The target is the protein component of bacterial ribonuclease P.

Target sequence: MSTLNFPKSARLLRPAEFKNVFNDPVRFSRNGVIVLARKTASGTARVGLAVAKKHVKRAHERNRIKRLARETFRLHPVRNCGMDCVVLVRHGVAEASNEELRTALNAAWKRLFEQCAAS

Starting minibinder: DEEDEELFEEEMDLLLSLAMDEFERAIKAGDVDALRAILREHFERARRHFNNVDAAEALVNGLRSIYRDDLREVLARQ

Predicted structure:
């Protein structure tokens, strides 16, 4: 494992933080993955994950989706942007391959990075 | 605190899951009154469960965000 672990400081965990992201966010949706984000004054990004059991019943599938979200985020320049992000899922997300999920997540991070750079 | 933060994520996953079945059925039916009732019901449930208005708002807005396009279609048919 690299030094690019997913520390607590990069996690979005408190109710008020989630609420703030939902206030007029940038939204990306593909293949059952939804990413919402909002600019902050911070110099780094944080990610909260909400992988509902209803849509992903098996624990190892929920863990797979969370791992891919964290891995792609950790490896993308978006992590150095002032953005708070929430990852949500819909029906069918568990049927997506790792490659399909990586593609969707990286497209989301690219979209958010473009938003960050335009400011 | 840190233990509360981890519990919030797991409890939010559960409460969203409970609301989604009703919400999806109301969307299929095009039933705007049911959609409003479901949002109010689950707002109050989350507010009581978390003892926290921000958590209730996060749940309801999470539902709106997940189903944004579906809701736009239902409302356009009104």
């Amino acid at each position: 494992m690299s030094t690019l672990n997913f520390p607590k400081s990069a996690r979005l965990l408190r109710p008020a933080e989630f609420k703030n992201v939902f206030n007029d966010p940038v939204r990306f949706s593909r293949n059952g993955v939804i990413v919402l984000a909002r600019k902050t004054a911070s110099g780094t990004a944080r990610v909260g994950l909400a992988v509902a059991k209803k849509h992903v019943k098996r624990a190892h599938e929920r863990n797979r989706i969370k791992r891919l979200a964290r891995e792609t985020f950790r490896l993308h320049p978006v992590r150095n942007c002032g953005m708070d992000c929430v990852v949500l899922v819909r029906h069918g997300v568990a049927e997506a391959s790792n490659e399909e999920l990586r593609t969707a997540l990286n497209a989301a991070w690219k979209r958010l990075f473009e938003q960050c750079a335009a400011s | 605190d840190e233990e509360d933060e981890e519990l919030f994520e797991e409890e939010m996953d559960l409460l969203l899951s409970l609301a989604m079945d009703e919400f999806e059925r109301a969307i299929k039916a095009g039933d705007v009154d049911a959609l409003r009732a479901i949002l109010r019901e689950h707002f109050e449930r989350a507010r009581r469960h978390f003892n926290n208005v921000d958590a209730a708002e996060a749940l309801v807005n999470g539902l709106r965000s997940i189903y944004r396009d579906d809701l736009r279609e239902v409302l356009a048919r009104q």

All structures and binding outcomes described here are computed, not measured.

The first round mutates the binder's third helix with D54→Q and S65→L. D54 forms a salt bridge with target K19, while S65 rests on target L36. Against the target, the variant is predicted to perform on par with the starting design, which remains the running best. L65 additionally reaches target F22 and P25, but Q54 loses the salt bridge, so the effects may cancel.

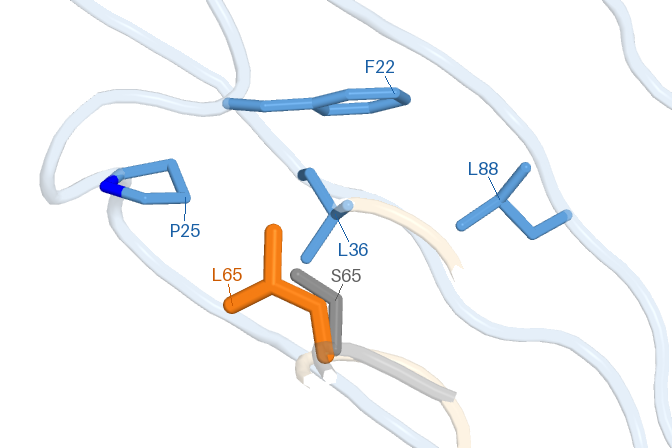
S65→L beside target F22, P25, L36 and L88, with the old side chain gray, the new one orange and target residues blue. In every panel, a dashed line is a polar contact in that particular model; only those that persist from model to model count as bonds in the text.

Round two makes D1→E at the binder's N-terminus, which only grazes target R14. After this mutation, the binder is expected to bind as before, and D1 stays. The glutamate finds no lasting partner on the target.

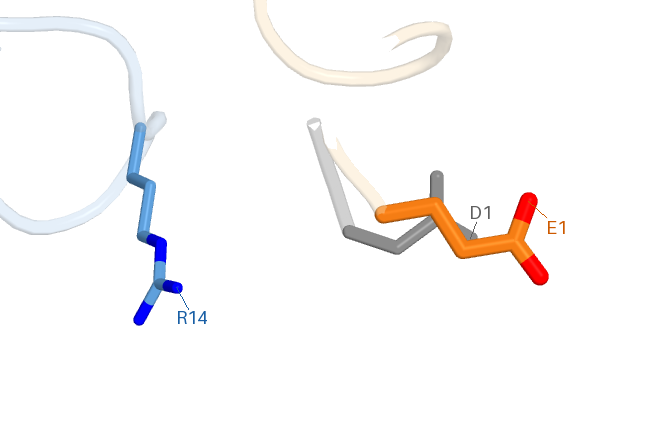
D1→E near target R14.

Round three pairs A55→D with R68→Q in the third helix. A55 sits against target P15, and R68 lies alongside the similarly charged target R27. Modelled in complex, the variant seems a weaker binder and is dropped. It has no reliably predicted placement; one possible cause is the cost of pressing a carboxylate against a nonpolar proline ring.

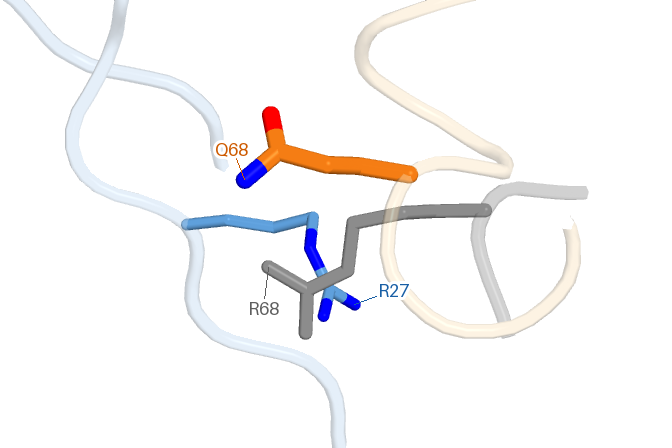
R68→Q beside target R27.

Round four combines E5→L and E9→K in the first helix with A58→L in the third. E5 pairs with target K8 and R14, E9 with target R11, and A58 meets target F18 and F22. The variant is predicted to perform worse than the running best. Its binding mode is uncertain, but removing two acids from a basic surface and crowding the aromatic rings are both plausible penalties.

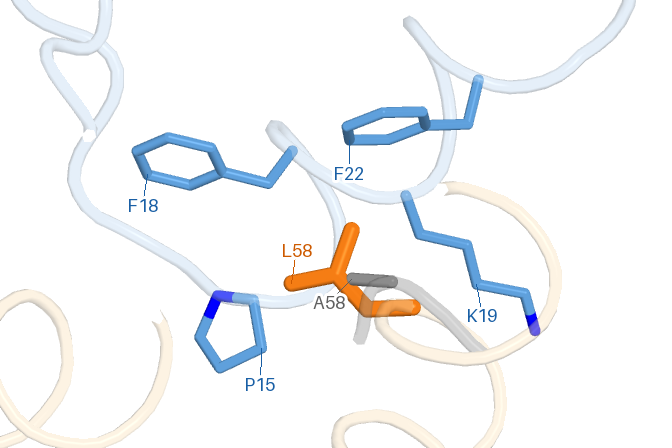
A58→L among target P15, F18, K19 and F22.

Round five introduces E5→K, A55→R and S65→G, replacing residues that touch target K8 and R14, P15, and L36, respectively. After these mutations, the binder is predicted to bind more loosely, and none is kept. No dependable complex emerges. The added positive charges may repel the basic target, and glycine may destabilize the helix.

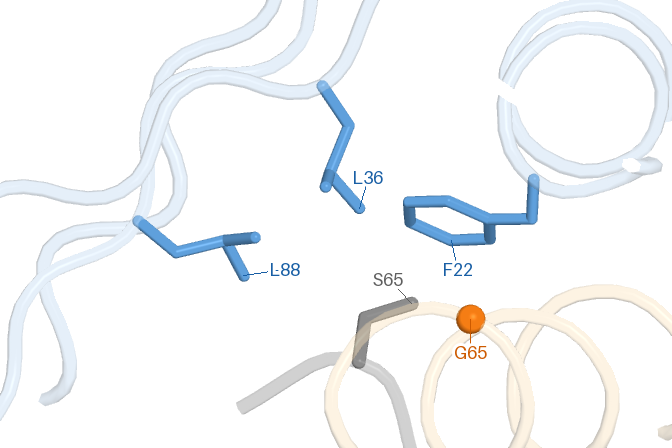
S65→G with target F22, L36 and L88.

Round six makes S65→F and D70→E in the third helix, where the serine contacts target L36 and the aspartate pairs with target R90. The modelled variant seems a stronger binder and becomes the running best. F65 covers target F22, P25 and L36 and keeps a backbone hydrogen bond to target R27, while E70 preserves the salt bridge. Binder E9 also gains a bridge to target R70. An aromatic ring on a hydrophobic patch is an appealing explanation, although the two mutations are not separated.

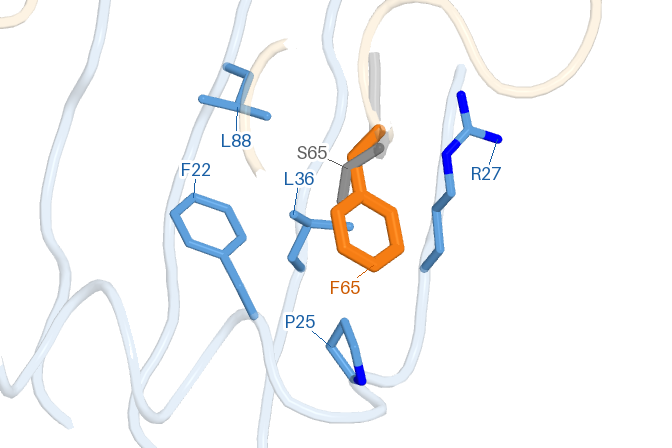
S65→F with target F22, P25, R27, L36 and L88.

Round seven couples G62→E with the reversion F65→S. G62, in the third helix, lightly brushes target F22 and L88, beside the patch under F65. Against the target, the variant is predicted to perform far worse than the running best. No trustworthy arrangement is found, perhaps because the ring is removed just as a charge is pushed toward nonpolar side chains.

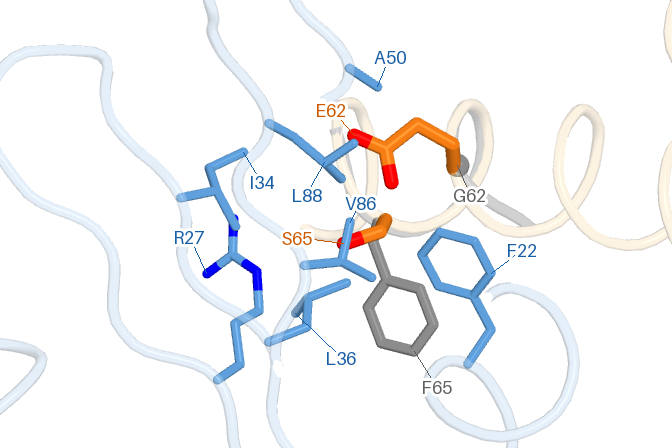
F65→S and G62→E laid onto the earlier design's pose, with target residues including F22, L36 and L88.

Round eight brings S17→R and M20→S to the first helix, together with A58→I. S17 hydrogen-bonds to the backbone of target K54, M20 touches target A52, K54 and H55, and A58 meets target F22. Afterwards the binder is expected to bind more loosely, so the mutations are discarded. R17 and S20 touch only target K54, without that hydrogen bond, and binder D13 loses target V51. I58 spreads across target P15, F18, K19 and F22, which apparently does not compensate and may reflect crowding.

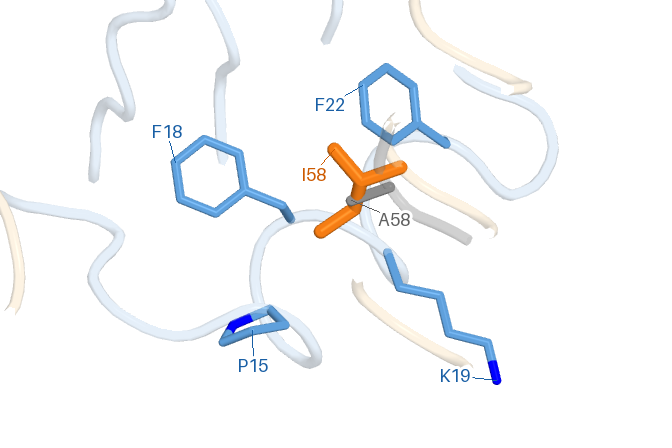
A58→I among target P15, F18, K19 and F22.

Round nine joins G62→E, at the glycine facing target F22 and L88, with E70→D, at the partner of target R90. As modelled, this variant seems a much weaker binder and is rejected. Again its placement is unresolved. Since D70 pairs with target R90 in the starting design, suspicion falls on E62, shared with round seven, which would bring bulk and charge to a hydrophobic surface.

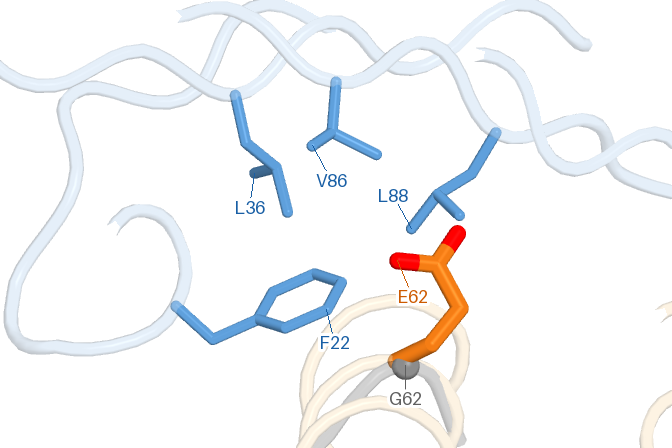
G62→E laid onto the earlier design's pose, with target F22, L36, V86 and L88.

Round ten tests E5→D, shortening a side chain that pairs with target K8 and leans on target L13 and R14. Predicted performance is on par with the running best, which stands. D5 keeps target L13 and bridges to R14 instead, while binder E2 loses its bridge to target K8. This basic region seems to accept either acid.

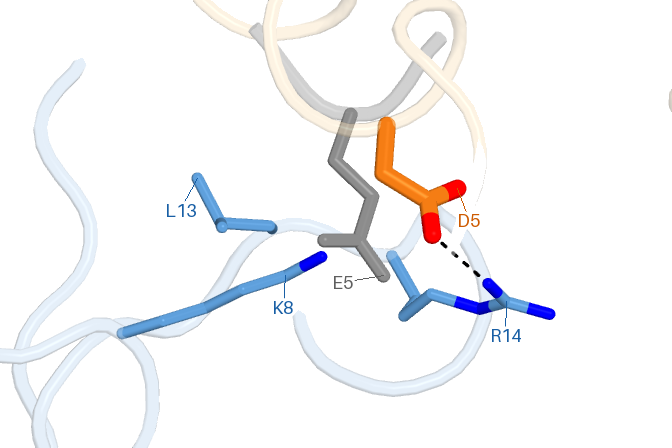
E5→D with target K8, L13 and R14.

Round eleven makes D21→E, F65→L and R68→G. D21 pairs with target K54, F65 covers the hydrophobic patch, and R68 flanks target R27. After these mutations, the binder is predicted to bind as before, and none is adopted. L65 touches the same residues as the ring, E21 loses the salt bridge, and G68 makes no stable contact. Relief of charge repulsion may offset small losses.

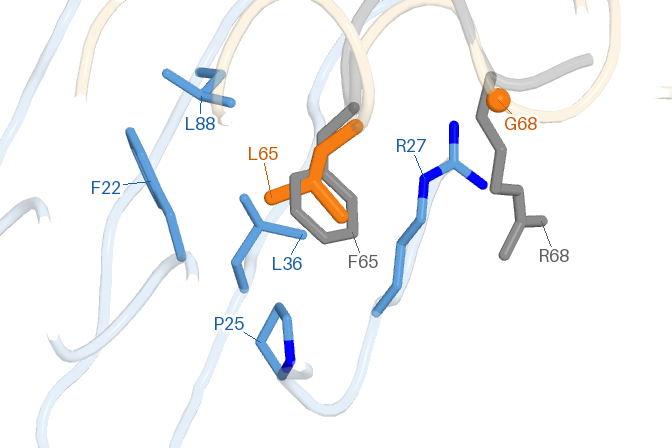
F65→L and R68→G with target F22, P25, R27, L36 and L88.

Round twelve applies G62→A alone, where the glycine skims target F22 and L88. Modelled with the target, the variant seems a stronger binder and becomes the running best. Alanine touches the same pair just as lightly, so the contacts do not explain the gain. Its greater helix propensity may steady the third helix.

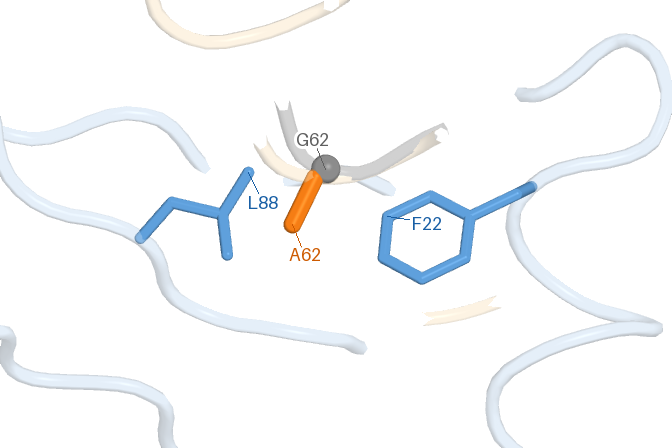
G62→A facing target F22 and L88.

Round thirteen combines L7→N, M20→A and N61→E. L7, in the first helix, has no persistent partner; M20 lies on target A52, K54 and H55; and N61, in the third, meets target F22. The variant is predicted to perform far better than the running best and replaces it. N7 stays out of contact, A20 touches only target K54, and E61 still meets target F22. Elsewhere, binder E24 gains a hydrogen bond to target H91, and binder F65 and I66 gain packing against target R27 and H55, respectively. Trimming the methionine may let neighbours settle closer, but no single mutation can be credited.

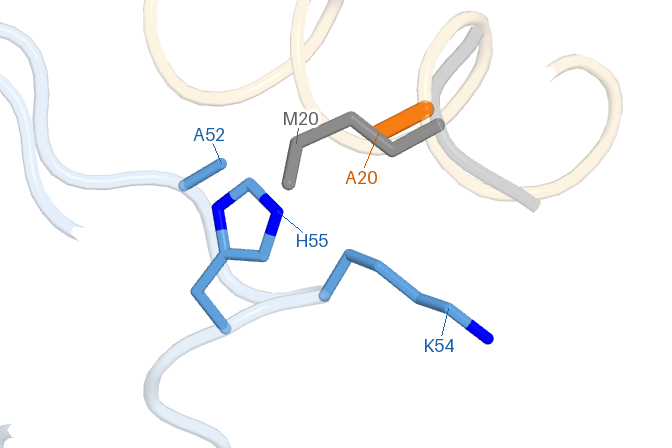
M20→A beside target A52, K54 and H55.

Round fourteen makes D21→E, N52→D and E57→I. D21 and E57 form salt bridges with target K54 and K19, and the loop residue N52 touches target P15. The binder is expected to bind as before, leaving the running best unchanged. Each new residue keeps its neighbour, but both bridges disappear, suggesting that neither is essential.

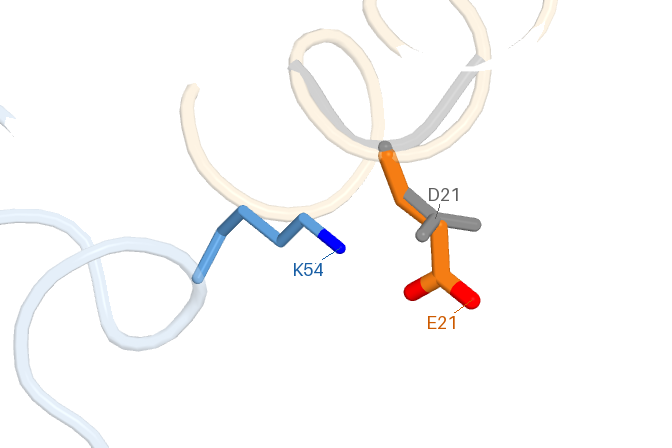
D21→E beside target K54.

Round fifteen places A37→R in the second helix, at a position with no sustained target contact. The modelled variant seems no different as a binder and is not retained. The arginine also finds no partner, consistent with a site away from the interface.

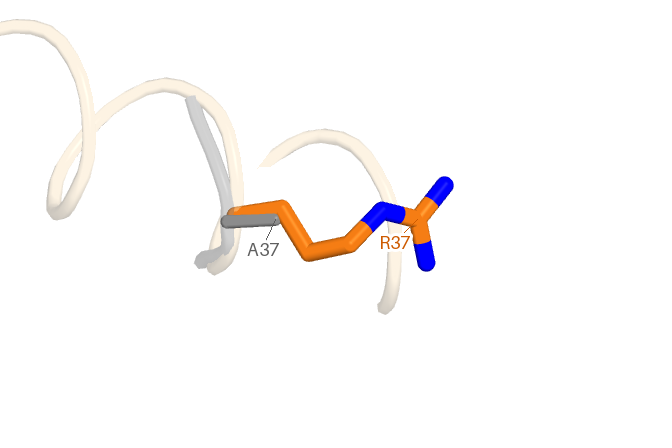
A37→R, with no target residue near enough to draw.

Round sixteen isolates E57→I, at a third-helix acid paired with target K19. Against the target, the variant is expected to match the running best, and E57 stays. Isoleucine still lies against the lysine, so nonpolar contact may substitute for the charge pair.

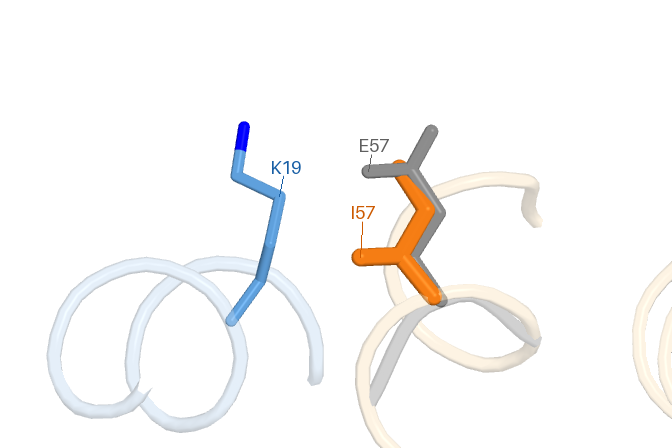
E57→I beside target K19.

Round seventeen isolates A58→I, where alanine nestles against target F18 and F22. After this mutation, the binder is predicted to bind more loosely, and alanine is retained. Isoleucine adds target P15 and K19, yet binder E5 loses its bridge to target R14 and binder E24 its packing against target K54. The branched side chain may act as a wedge, shifting the binder at the expense of distant contacts.

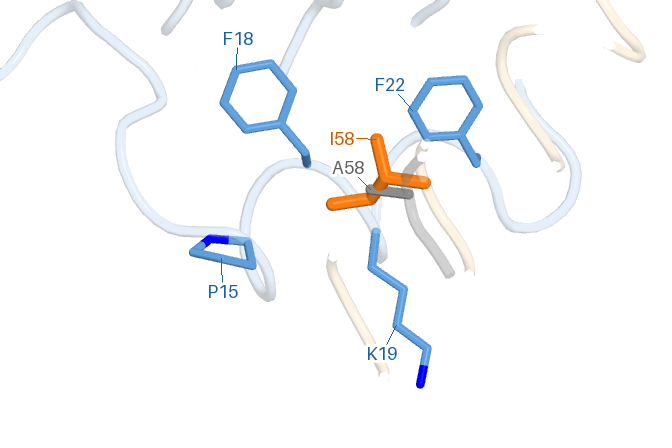
A58→I with target P15, F18, K19 and F22.

Round eighteen introduces E5→I, D54→E and A55→I. The two acids pair with target R14 and K19, respectively, and A55 abuts target P15. In the modelled complex, the variant seems a much weaker binder and is set aside. I5 contacts target K8, R11 and L13, E54 keeps only target P15 and A16, and I55 remains on that proline. The two lost salt bridges and the extra bulk at binder position 55 could each contribute.

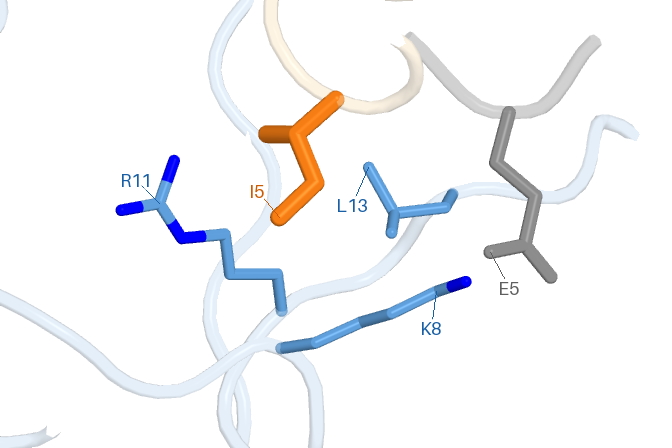
E5→I with target K8, R11 and L13, the old binder laid onto the new pose.

Round nineteen makes F8→I, D13→N and F65→M. In the first helix, F8 lies on target P15 and F18, while D13 pairs with target K66 and hydrogen-bonds to the backbone of target V51. F65 spans target F22, P25, R27 and L36. The variant is predicted to perform worse than the running best. I8 and M65 keep their nonpolar partners, and N13 keeps the hydrogen bond but not the salt bridge. Losing that charge, or the broad faces of two rings, may be responsible.

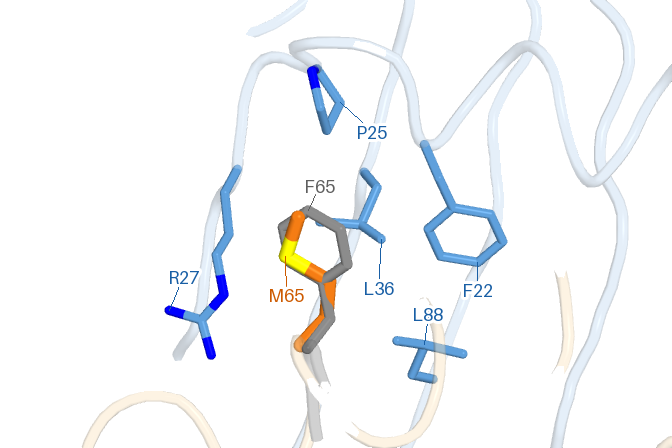
F65→M with target F22, P25, R27, L36 and L88.

The best design overall comes from round thirteen and is predicted to bind far better than the start. It carries L7→N, M20→A, N61→E, G62→A, S65→F and D70→E.

Final sequence: DEEDEENFEEEMDLLLSLAADEFERAIKAGDVDALRAILREHFERARRHFNNVDAAEALVEALRFIYRDELREVLARQ

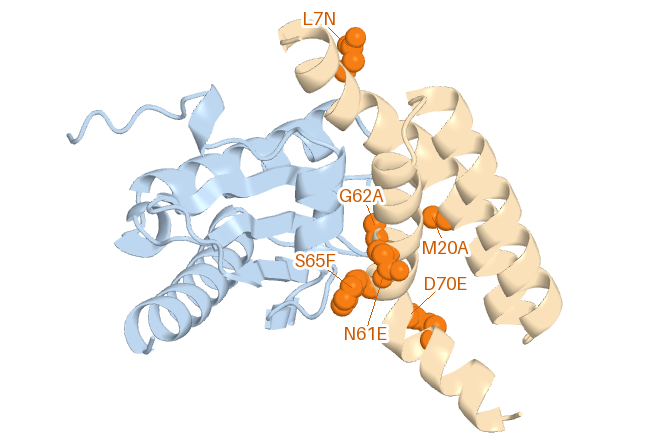
The final complex, with the target pale blue, the binder pale orange and side chains that differ from the start as orange spheres.

The predictions favor a binder that surrounds a closely fitted nonpolar centre with acids. In the third helix, they favor a large hydrophobic residue at position 65, over target F22, P25 and L36: phenylalanine in the best design, with leucine a possible alternative. Alanine suits positions 55, 58 and 62, facing target P15, F18, F22 and L88, and binder I66 extends the packing to target H55. In the first helix, F8 covers target P15 and F18, while the small S17 and A20 fit against the target loop around K54.

Around this centre, binder E2, E5, E9, D13, E24, D54 and E70 pair with target K8, R14, R70, K66, K54, K19 and R90, respectively. The bridges from binder positions 21 and 57 appear dispensable, and positions 1 and 37 seem to matter little. The predictions disfavor bulk at binder position 58, even when it adds contacts. On the less certain evidence of combined mutations, they also disfavor glutamate at 62, large or charged residues at 55, and removing or reversing the negative charges at 5, 9 and 13.